The target was an ImmA/IrrE family metallo-endopeptidase from Bacillales, possibly just one domain of it: MPYIKKKIEALTKKYKTNCPFQLAQSKGILVQYADLGETLGFYFQSNRIQIININYNLQQHEQRFVCAHELGHAVLHSKANAPFMKKNTFLSVDRLEVEANRFAVELLLPDEVFYEHKDSSMTVQEIAAMYCVPGEIAHLKKMDPHGLDDRVCFYR

The starting binder was an antibody Fv, numbered here sequentially along each chain: VH: QVHLVQSGSELKKPGASVKVSCKASGYNITFLALKWVRQAPGQGLEWMGWIIPAFGIPAYAQGFTGRFVFSLDTSVDTAFLEISSLKTEDTGIYYCATEIFFQDSSSGGGLKVKSVWGRGTLVTVSS VL: QSVLTQPPSASGTPGQSVNISCSGSSSNIGSSFVYWYQQLPGTAPKLLIYRDDERPSGVPDRFSGSKSDTSASLAISGLRSEDEADYYCATRDKSLNAELFGGGTKLTVL

Predicted complex (target, then binder):
């Protein structure tokens, strides 16, 4: 749990982006698109080539979350065979899929997003949707109480 | 350039089997999503199903379960369609096809598509 | 048993415009992107339109796609004799978990 946020902080600091497509490119991960039917995407590695495949028939905002999820596999589970991502993956209890979902949620919804919307009337699900996170898994977001206190002290 | 090279025409009798090949050149077949499409004489296009080499398991359209088998030999970048117990209504052209999506920086960063179709393999089933 | 309905034929004269319709349902056109293919006589299909209204590289802008509700349309302006071909719409049907092709439209350029 905390180590996922630490990895994301290291990645976003090193490459100066939280865009999953830019992060994949910077890490030498090939991002491809194909018609995958009901499969949303998958991560695959063979012969030192890391590949994220994304269903081309998804909306762009869906493709962004799928890319973030499969990047989670590339970063956290680089040598494991990961399950193919489907709609029910959002509700999966499989450890690798839960970790990949959490990686994607934490990457796309950094704590600053919620701090910047603190005075709005928007629900957590509405905020998550603005950042391409499905409402079904927005609950995976974990706020860092100490980081929030520290951020209040870092006034510009 | 990516090409899909299909095997030549087949003339078969009812009850025989046929194996159509589809060789990918200029690209590793492992990274493709391949579909098979049938076209009976004078008829339209009919999706038979698909195989994604990374999945290892083919999927078939309704009506193509049983006698139709998709398989791969990734060592030679070749996909296969095998049809057993051939019937006269299996007569037609069989295509393998894929769409490859890539980013083209010269066009302002939008995604591009390249649709690649084999030339088709005519299978004639006649007594 | 195609669930995407196209007119079996269409015609026009050089320089005119033609529209080819494709009727489906909420489980296919109404929920999935539409693709259009051109098939010249004796050749494999060629992709003309993807994701309802986008063109691959090398496809002229006189080919355009549109979609409304459960129907799609391919428009061809400035008809040329080389446009004489069969045209197919295609989409994914979510209830069948399959790709569907329309029955095809034979375009004649007179």
């Amino acid at each position: 749990m905390p180590y996922i946020k630490k990895k994301i902080e290291a990645l976003t600091k090193k490459y100066k982006t939280n865009c999953p497509f830019q992060l994949a490119q910077s890490k030498g991960i090939l991002v491809q698109y194909a018609d995958l039917g009901e499969t949303l995407g998958f991560y695959f590695q063979s012969n030192r080539i890391q590949i994220i495949n994304i269903n081309y028939n998804l909306q762009q905002h869906e493709q962004r979350f799928v890319c973030a999820h499969e990047l989670g596999h590339a970063v956290l589970h680089s040598k494991a065979n990961a399950p193919f991502m489907k709609k029910n993956t959002f509700l999966s209890v499989d450890r690798l899929e839960v970790e990949a979902n959490r990686f994607a949620v934490e990457l796309l919804l950094p704590d600053e997003v919620f701090y910047e919307h603190k005075d709005s009337s928007m629900t957590v699900q509405e905020i998550a949707a603005m950042y391409c996170v499905p409402g079904e898994i927005a609950h995976l977001k974990k706020m860092d109480p100490h980081g929030l206190d520290d951020r209040v002290c870092f006034y510009r | 350039q990516v090409h899909l090279v299909q095997s030549g025409s087949e003339l078969k009798k009812p009850g025989a089997s046929v194996k159509v090949s589809c060789k990918a050149s200029g690209y590793n077949i492992t990274f493709l999503a391949l579909k098979w499409v049938r076209q009976a004489p004078g008829q339209g296009l009919e999706w038979m199903g698909w195989i994604i080499p990374a999945f290892g398991i083919p999927a078939y359209a309704q009506g193509f379960t049983g006698r139709f088998v998709f398989s791969l030999d990734t060592s030679v970048d070749t996909a296969f369609l095998e049809i057993s117990s051939l019937k006269t209504e299996d007569t037609g052209i069989y295509y393998c096809a894929t769409e490859i999506f890539f980013q083209d920086s010269s066009s302002g960063g939008g995604l591009k598509v390249k649709s690649v179709w084999g030339r088709g393999t005519l299978v004639t089933v006649s007594s | 048993q195609s669930v995407l309905t196209q007119p079996p034929s269409a015609s026009g004269t050089p320089g005119q415009s033609v529209n080819i319709s494709c009727s489906g349902s909420s489980s296919n056109i109404g929920s999935s992107f539409v693709y259009w293919y051109q098939q010249l006589p004796g050749t494999a299909p060629k992709l003309l339109i993807y994701r309802d209204d986008e063109r691959p590289s090398g496809v002229p802008d006189r080919f355009s796609g549109s979609k409304s509700d459960t129907s799609a349309s391919l428009a061809i302006s400035g008809l040329r004799s080389e446009d004489e071909a069969d045209y197919y719409c295609a989409t994914r049907d979510k209830s069948l978990n399959a790709e569907l092709f329309g029955g095809g439209t034979k375009l004649t350029v007179l």

The site included target strands bearing Gln32, Tyr33, Ala34, Phe42, Phe44, Ile49 and Ile51, and loops bearing Asp35 to Thr39, Tyr56, Asn57 and Phe84. Heavy-chain loops covered most of the hydrophobic surface, while the light chain met the loops around target Asp35 and Tyr56. All structures and changes in binding described here were computed, not measured. Each variant was compared with the reference, the best design up to that point, initially the starting Fv.

The first variant had glutamate in place of heavy-chain Tyr27, glutamate in place of light-chain Arg92 and aspartate in place of light-chain Asn97. It weakened predicted affinity and was dropped. The old residues had met target Gln32, Gly37 and Glu38, respectively, but the variant could not be placed reliably. The new light-chain acids may have been repelled by target Asp35 and Glu38.

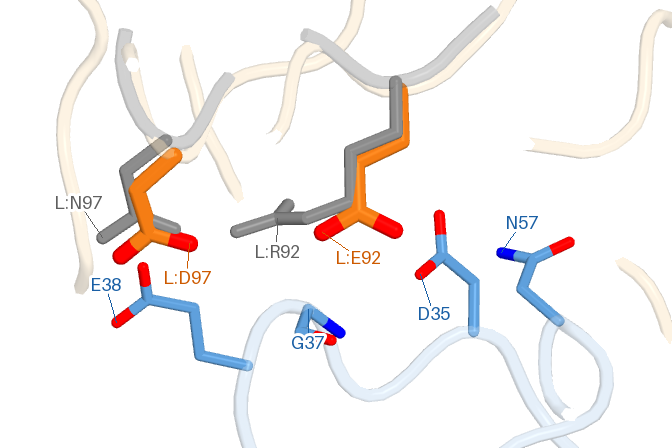
Light-chain Glu92 and Asp97 are overlaid on the reference pose near target Asp35, Gly37 and Glu38, with old side chains gray, new ones orange and target residues blue. The close-ups each come from a single predicted structure, whose polar contacts are dashed; a bond that most other predictions lack is treated as absent in the text.

Glycine in place of light-chain Ser32, with proline in place of light-chain Arg92, was predicted to be unfavorable for binding and was discarded. Ser32 had made no lasting contact, while Arg92 had rested against target Gly37. No dependable pose emerged, though proline would remove a positive charge and could distort the loop.

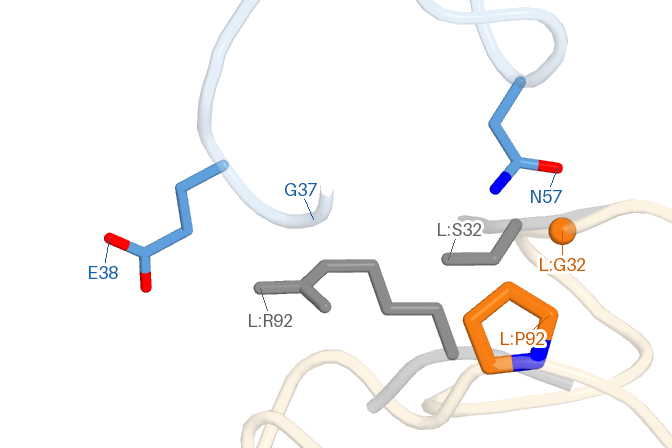
Light-chain Pro92 and Gly32 are shown with target Gly37, Glu38 and Asn57.

With aspartate in place of heavy-chain Tyr27 and tryptophan in place of heavy-chain Phe55, the next variant was modelled as about as good a binder as the reference, which stayed. The hydrogen bond from position 27 to target Gln32 disappeared, suggesting it was dispensable. Tryptophan kept target Phe84 but gave up Thr39 and Phe42, while light-chain Arg92 gained contact with target Asp35.

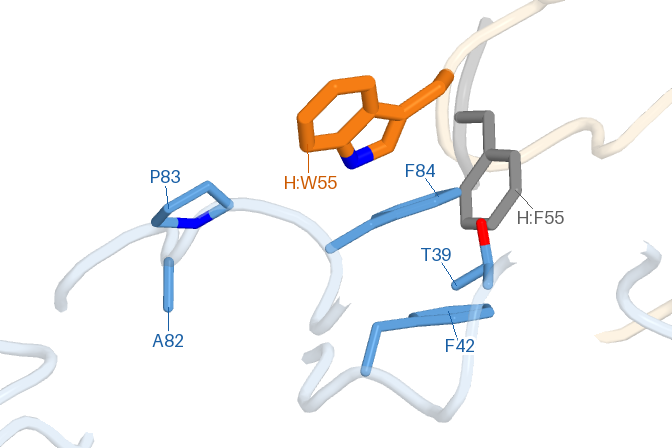
Heavy-chain Trp55 is shown with target Thr39, Phe42 and Phe84.

Another variant put lysine in place of Ala33, leucine in place of Phe101 and glutamate in place of Leu111, all in the heavy chain. Its predicted affinity sank below the reference, and it was set aside. Ala33 had grazed target Ala34 and Asp35, and Phe101 and Leu111 had both leaned on target Tyr33. The new pose was uncertain, but burying charges in these places may have been costly.

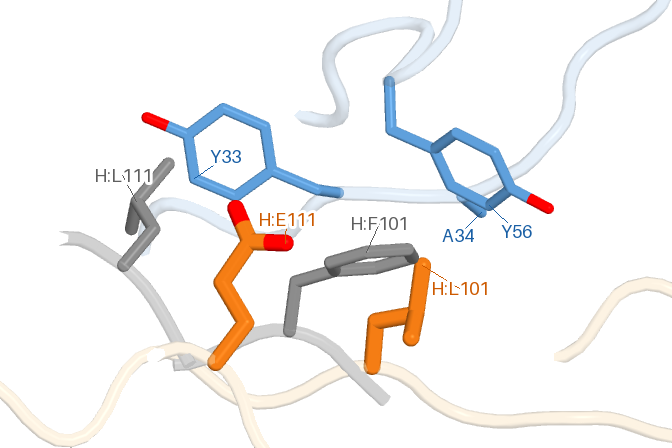
Heavy-chain Leu101 and Glu111 are shown with target Tyr33, Ala34 and Tyr56.

Carrying serine in place of heavy-chain Gly108 and tyrosine in place of light-chain Phe33, the binder formed a stronger predicted interaction and became the reference. Position 108 made no steady contact either way. The tyrosine kept target Asn57 and added Tyr56, and heavy-chain Phe31 reached target Ser46. The broader packing may have helped, although neither substitution was tested alone.

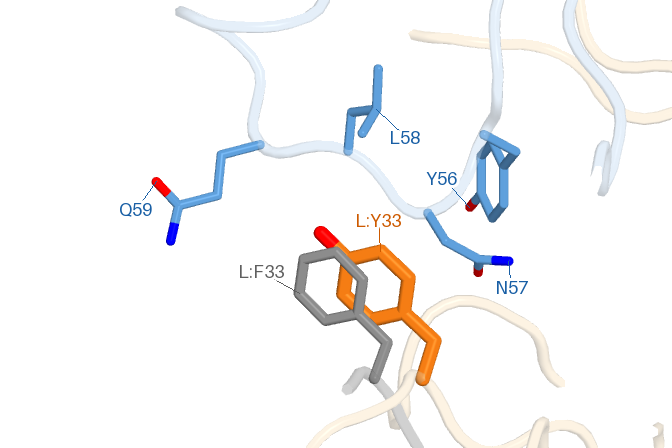
Light-chain Tyr33 is shown with target Tyr56 and Asn57.

Tyrosine in place of heavy-chain Phe101, with histidine in place of light-chain Arg92, lowered predicted affinity and was not kept. In the reference, Phe101 lay against target Tyr33 and Tyr56 and shared a backbone hydrogen bond with the former, while Arg92 formed a salt bridge with target Asp35. The variant had no trustworthy pose, but histidine, shorter and mostly neutral, would be unlikely to preserve that bridge.

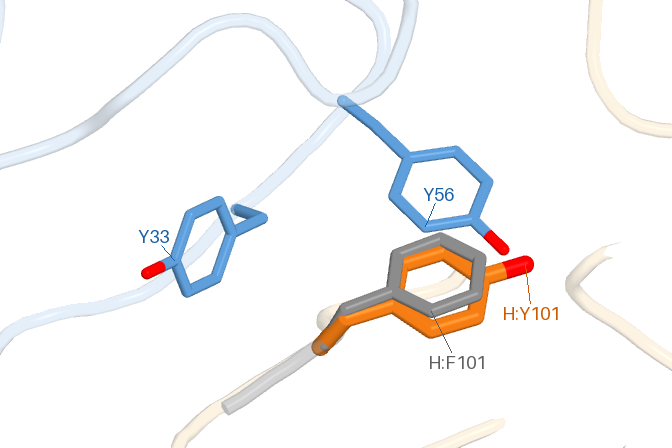
Heavy-chain Tyr101 is shown with target Tyr33 and Tyr56.

Valine in place of heavy-chain Ala33, with isoleucine in place of heavy-chain Phe55, was favorable for predicted binding, and both were carried forward. Valine packed against target Ala34, which alanine had only brushed, plausibly filling a small gap. Isoleucine kept target Phe84 but lost Thr39 and Phe42. Elsewhere, heavy-chain Trp50 left target Gly37, and light-chain Arg51 gained a backbone hydrogen bond to target Tyr56.

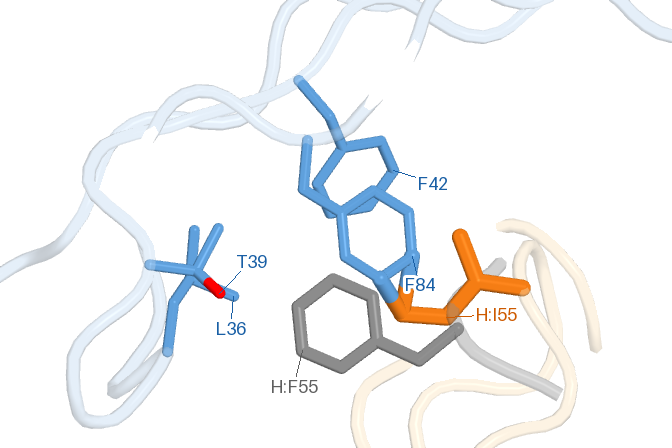
Heavy-chain Ile55 is shown with target Leu36, Thr39, Phe42 and Phe84.

Next came serine in place of heavy-chain Trp50, leucine in place of heavy-chain Phe101 and asparagine in place of light-chain Tyr35. This variant was modelled as a better binder and became the reference. Serine lost target Leu36, asparagine barely reached target Tyr56, and leucine preserved the contacts of Phe101. Meanwhile, heavy-chain Ile52, Ile55 and Ile57 gained target Leu36, Phe42 and Phe84, respectively. Removing bulk may have let their loop settle onto the hydrophobic surface.

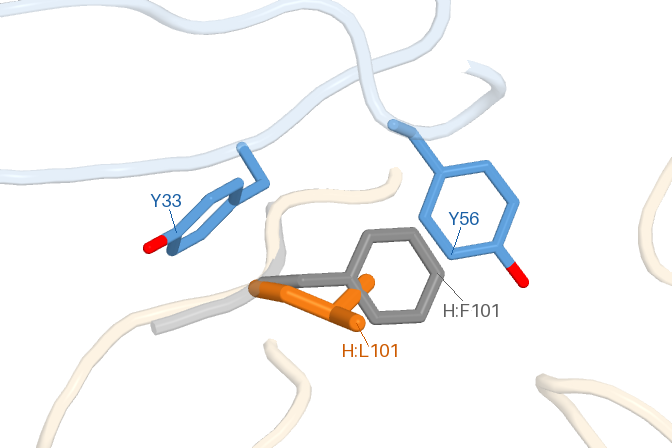
Heavy-chain Leu101 is shown with target Tyr33 and Tyr56.

With tyrosine in place of heavy-chain Leu101 and phenylalanine in place of light-chain Tyr33, predicted affinity rose, and this variant took over as the reference. Both positions kept the same partners, so the contacts did not explain the gain. An aromatic ring at 101 may have suited target Tyr33 and Tyr56. The result also suggested that the earlier setback with Tyr101 came from losing light-chain Arg92, although the surrounding residues had changed.

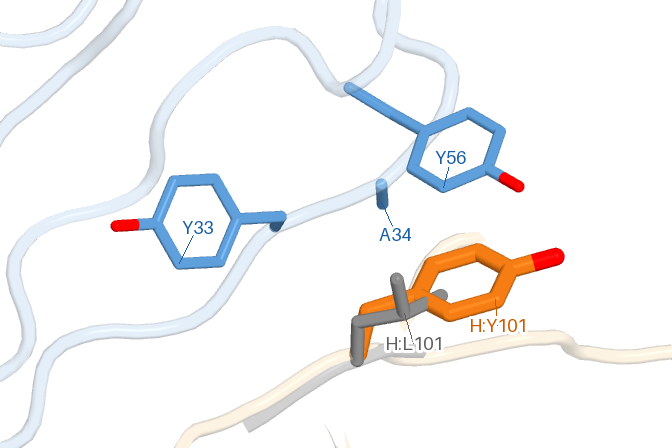
Heavy-chain Tyr101 is shown with target Tyr33, Ala34 and Tyr56.

Carrying methionine in place of heavy-chain Ile100 and phenylalanine in place of light-chain Arg51, the binder formed a weaker predicted interaction, so the reference stood. Methionine kept target Gln32 and added Ala34. Phe51 still touched target Tyr56 but lacked the backbone hydrogen bond, and light-chain Phe33 lost that target residue. The looser hold there may have outweighed the added packing.

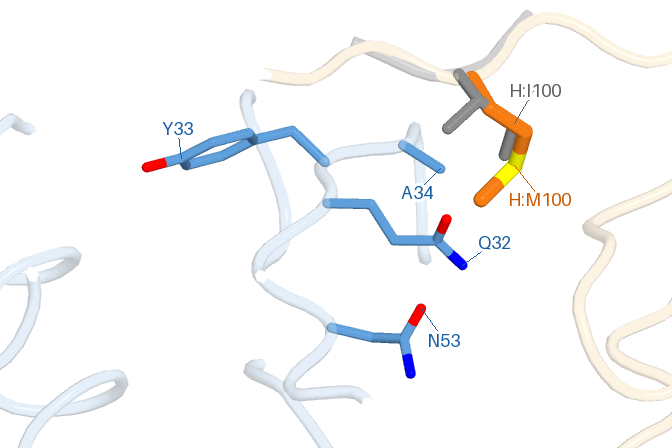
Heavy-chain Met100 is shown with target Gln32, Tyr33 and Ala34.

Glutamate in place of heavy-chain Thr30, with tryptophan in place of heavy-chain Ile55, left predicted affinity about level and was not adopted. Glutamate kept target Phe44 and hydrogen-bonded to Ser46, while tryptophan extended to target Asn81 and Ala82. However, heavy-chain Ile52 traded target Leu36 for Phe84, and light-chain Arg92 stopped packing against target Asp35. Gains and losses may have cancelled.

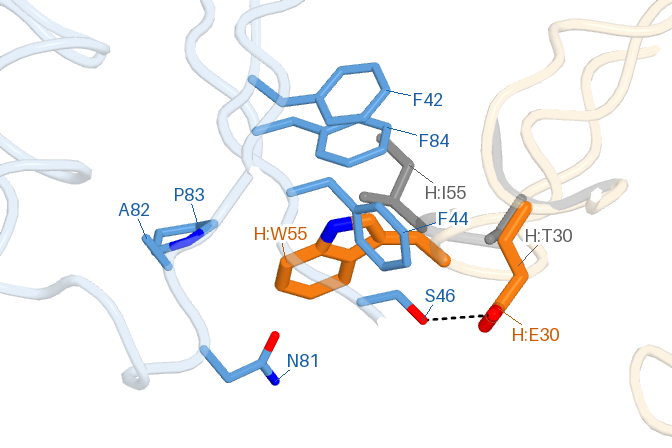
Heavy-chain Trp55 and Glu30 are shown with target Phe42, Phe44, Ser46, Asn81, Ala82 and Phe84.

Glutamate in place of heavy-chain Tyr101, aspartate in place of light-chain Tyr50 and threonine in place of light-chain Arg92 were together highly unfavorable for predicted binding and were discarded. Tyr101 had packed against target Tyr33 and Tyr56, and framework residue Tyr50 had skimmed the latter. No reliable pose remained. Putting acids beside these rings while removing the salt bridge to target Asp35 probably compounded the cost.

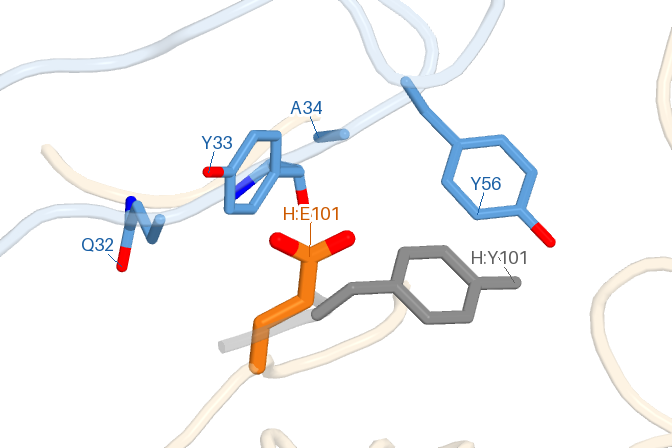
Heavy-chain Glu101 is overlaid on the reference pose near target Tyr33 and Tyr56.

The variant with serine in place of heavy-chain Tyr101 and glutamine in place of light-chain Arg92 was modelled as a far worse binder and was dropped. Serine retained the backbone hydrogen bond to target Tyr33 but lost the packing against both target tyrosines. Glutamine touched target Asn57 instead of pairing with Asp35. The backbone bond apparently could not make up for these losses.

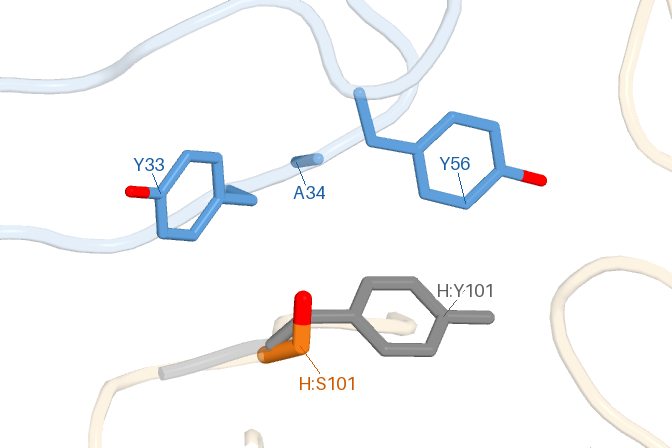
Heavy-chain Ser101 is shown with target Tyr33, Ala34 and Tyr56.

With tryptophan in place of heavy-chain Tyr101 and phenylalanine in place of heavy-chain Leu111, predicted affinity fell, and the reference stayed. Both positions kept their contacts, and tryptophan added target Ala34. The contacts offered no explanation, though the larger side chains may have crowded each other around target Tyr33.

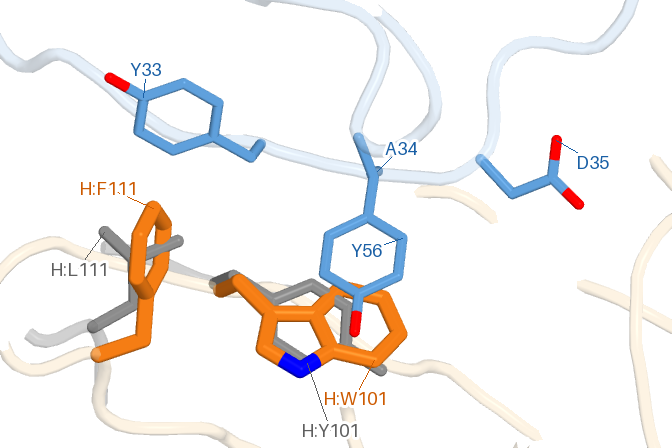
Heavy-chain Trp101 and Phe111 are shown with target Tyr33, Ala34 and Tyr56.

Carrying leucine in place of heavy-chain Ile52 and valine in place of light-chain Tyr50, the binder formed a weaker predicted interaction and was set aside. Isoleucine had packed against target Leu36 and Phe42, whereas leucine only grazed them and Thr39. Position 50 remained marginal at target Tyr56, so leucine's different branching seemed the likelier cause.

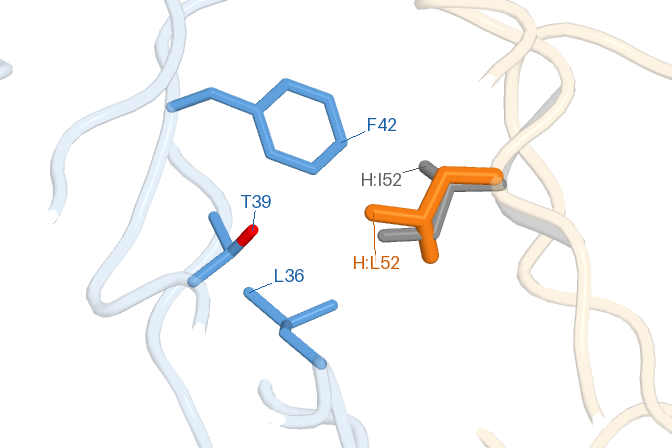
Heavy-chain Leu52 is shown with target Leu36, Thr39 and Phe42.

The best design was therefore the one that paired heavy-chain Tyr101 with the restored light-chain Phe33. It also carried heavy-chain Val33, Ser50, Ile55 and Ser108 and light-chain Asn35. It had a confidently modelled interface and was predicted to bind far better than the start.

Its sequence was: VH: QVHLVQSGSELKKPGASVKVSCKASGYNITFLVLKWVRQAPGQGLEWMGSIIPAIGIPAYAQGFTGRFVFSLDTSVDTAFLEISSLKTEDTGIYYCATEIYFQDSSSSGGLKVKSVWGRGTLVTVSS VL: QSVLTQPPSASGTPGQSVNISCSGSSSNIGSSFVNWYQQLPGTAPKLLIYRDDERPSGVPDRFSGSKSDTSASLAISGLRSEDEADYYCATRDKSLNAELFGGGTKLTVL

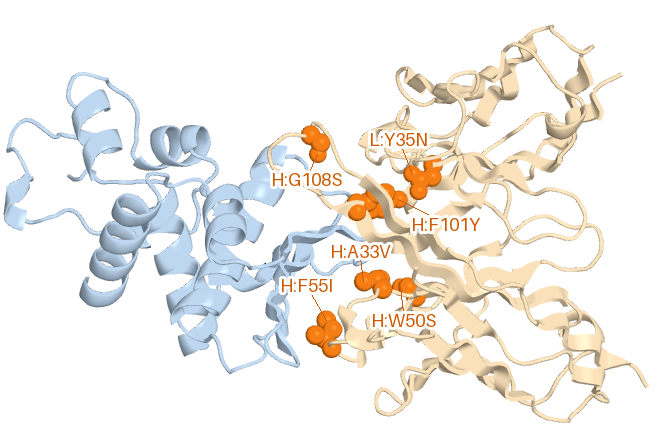
The final complex is shown with the target pale blue, the binder pale orange and side chains that differ from the start as orange spheres.

Overall, the predictions favored closely fitting hydrophobic side chains with a few polar anchors. Heavy-chain Phe31 covered target Phe44, Ile49 and Ile51, heavy-chain Val33 met target Ala34, and heavy-chain isoleucines at 52, 55 and 57 covered target Leu36, Phe42 and Phe84. Target Tyr33 and Tyr56 suited a medium-sized ring or leucine at heavy-chain 101, with tyrosine in the best design and heavy-chain Leu111 alongside. Light-chain Arg51 hydrogen-bonded to target Tyr56, and light-chain Arg92 paired with target Asp35. Every variant replacing Arg92 fared worse, although none changed it alone.

The predictions argued against acids facing target Asp35 and Glu38, small polar or charged residues at heavy-chain 101, and extra bulk around target Tyr33. Tryptophan at heavy-chain 55 offered no evident advantage. Because substitutions always came in groups, these preferences remained inferences.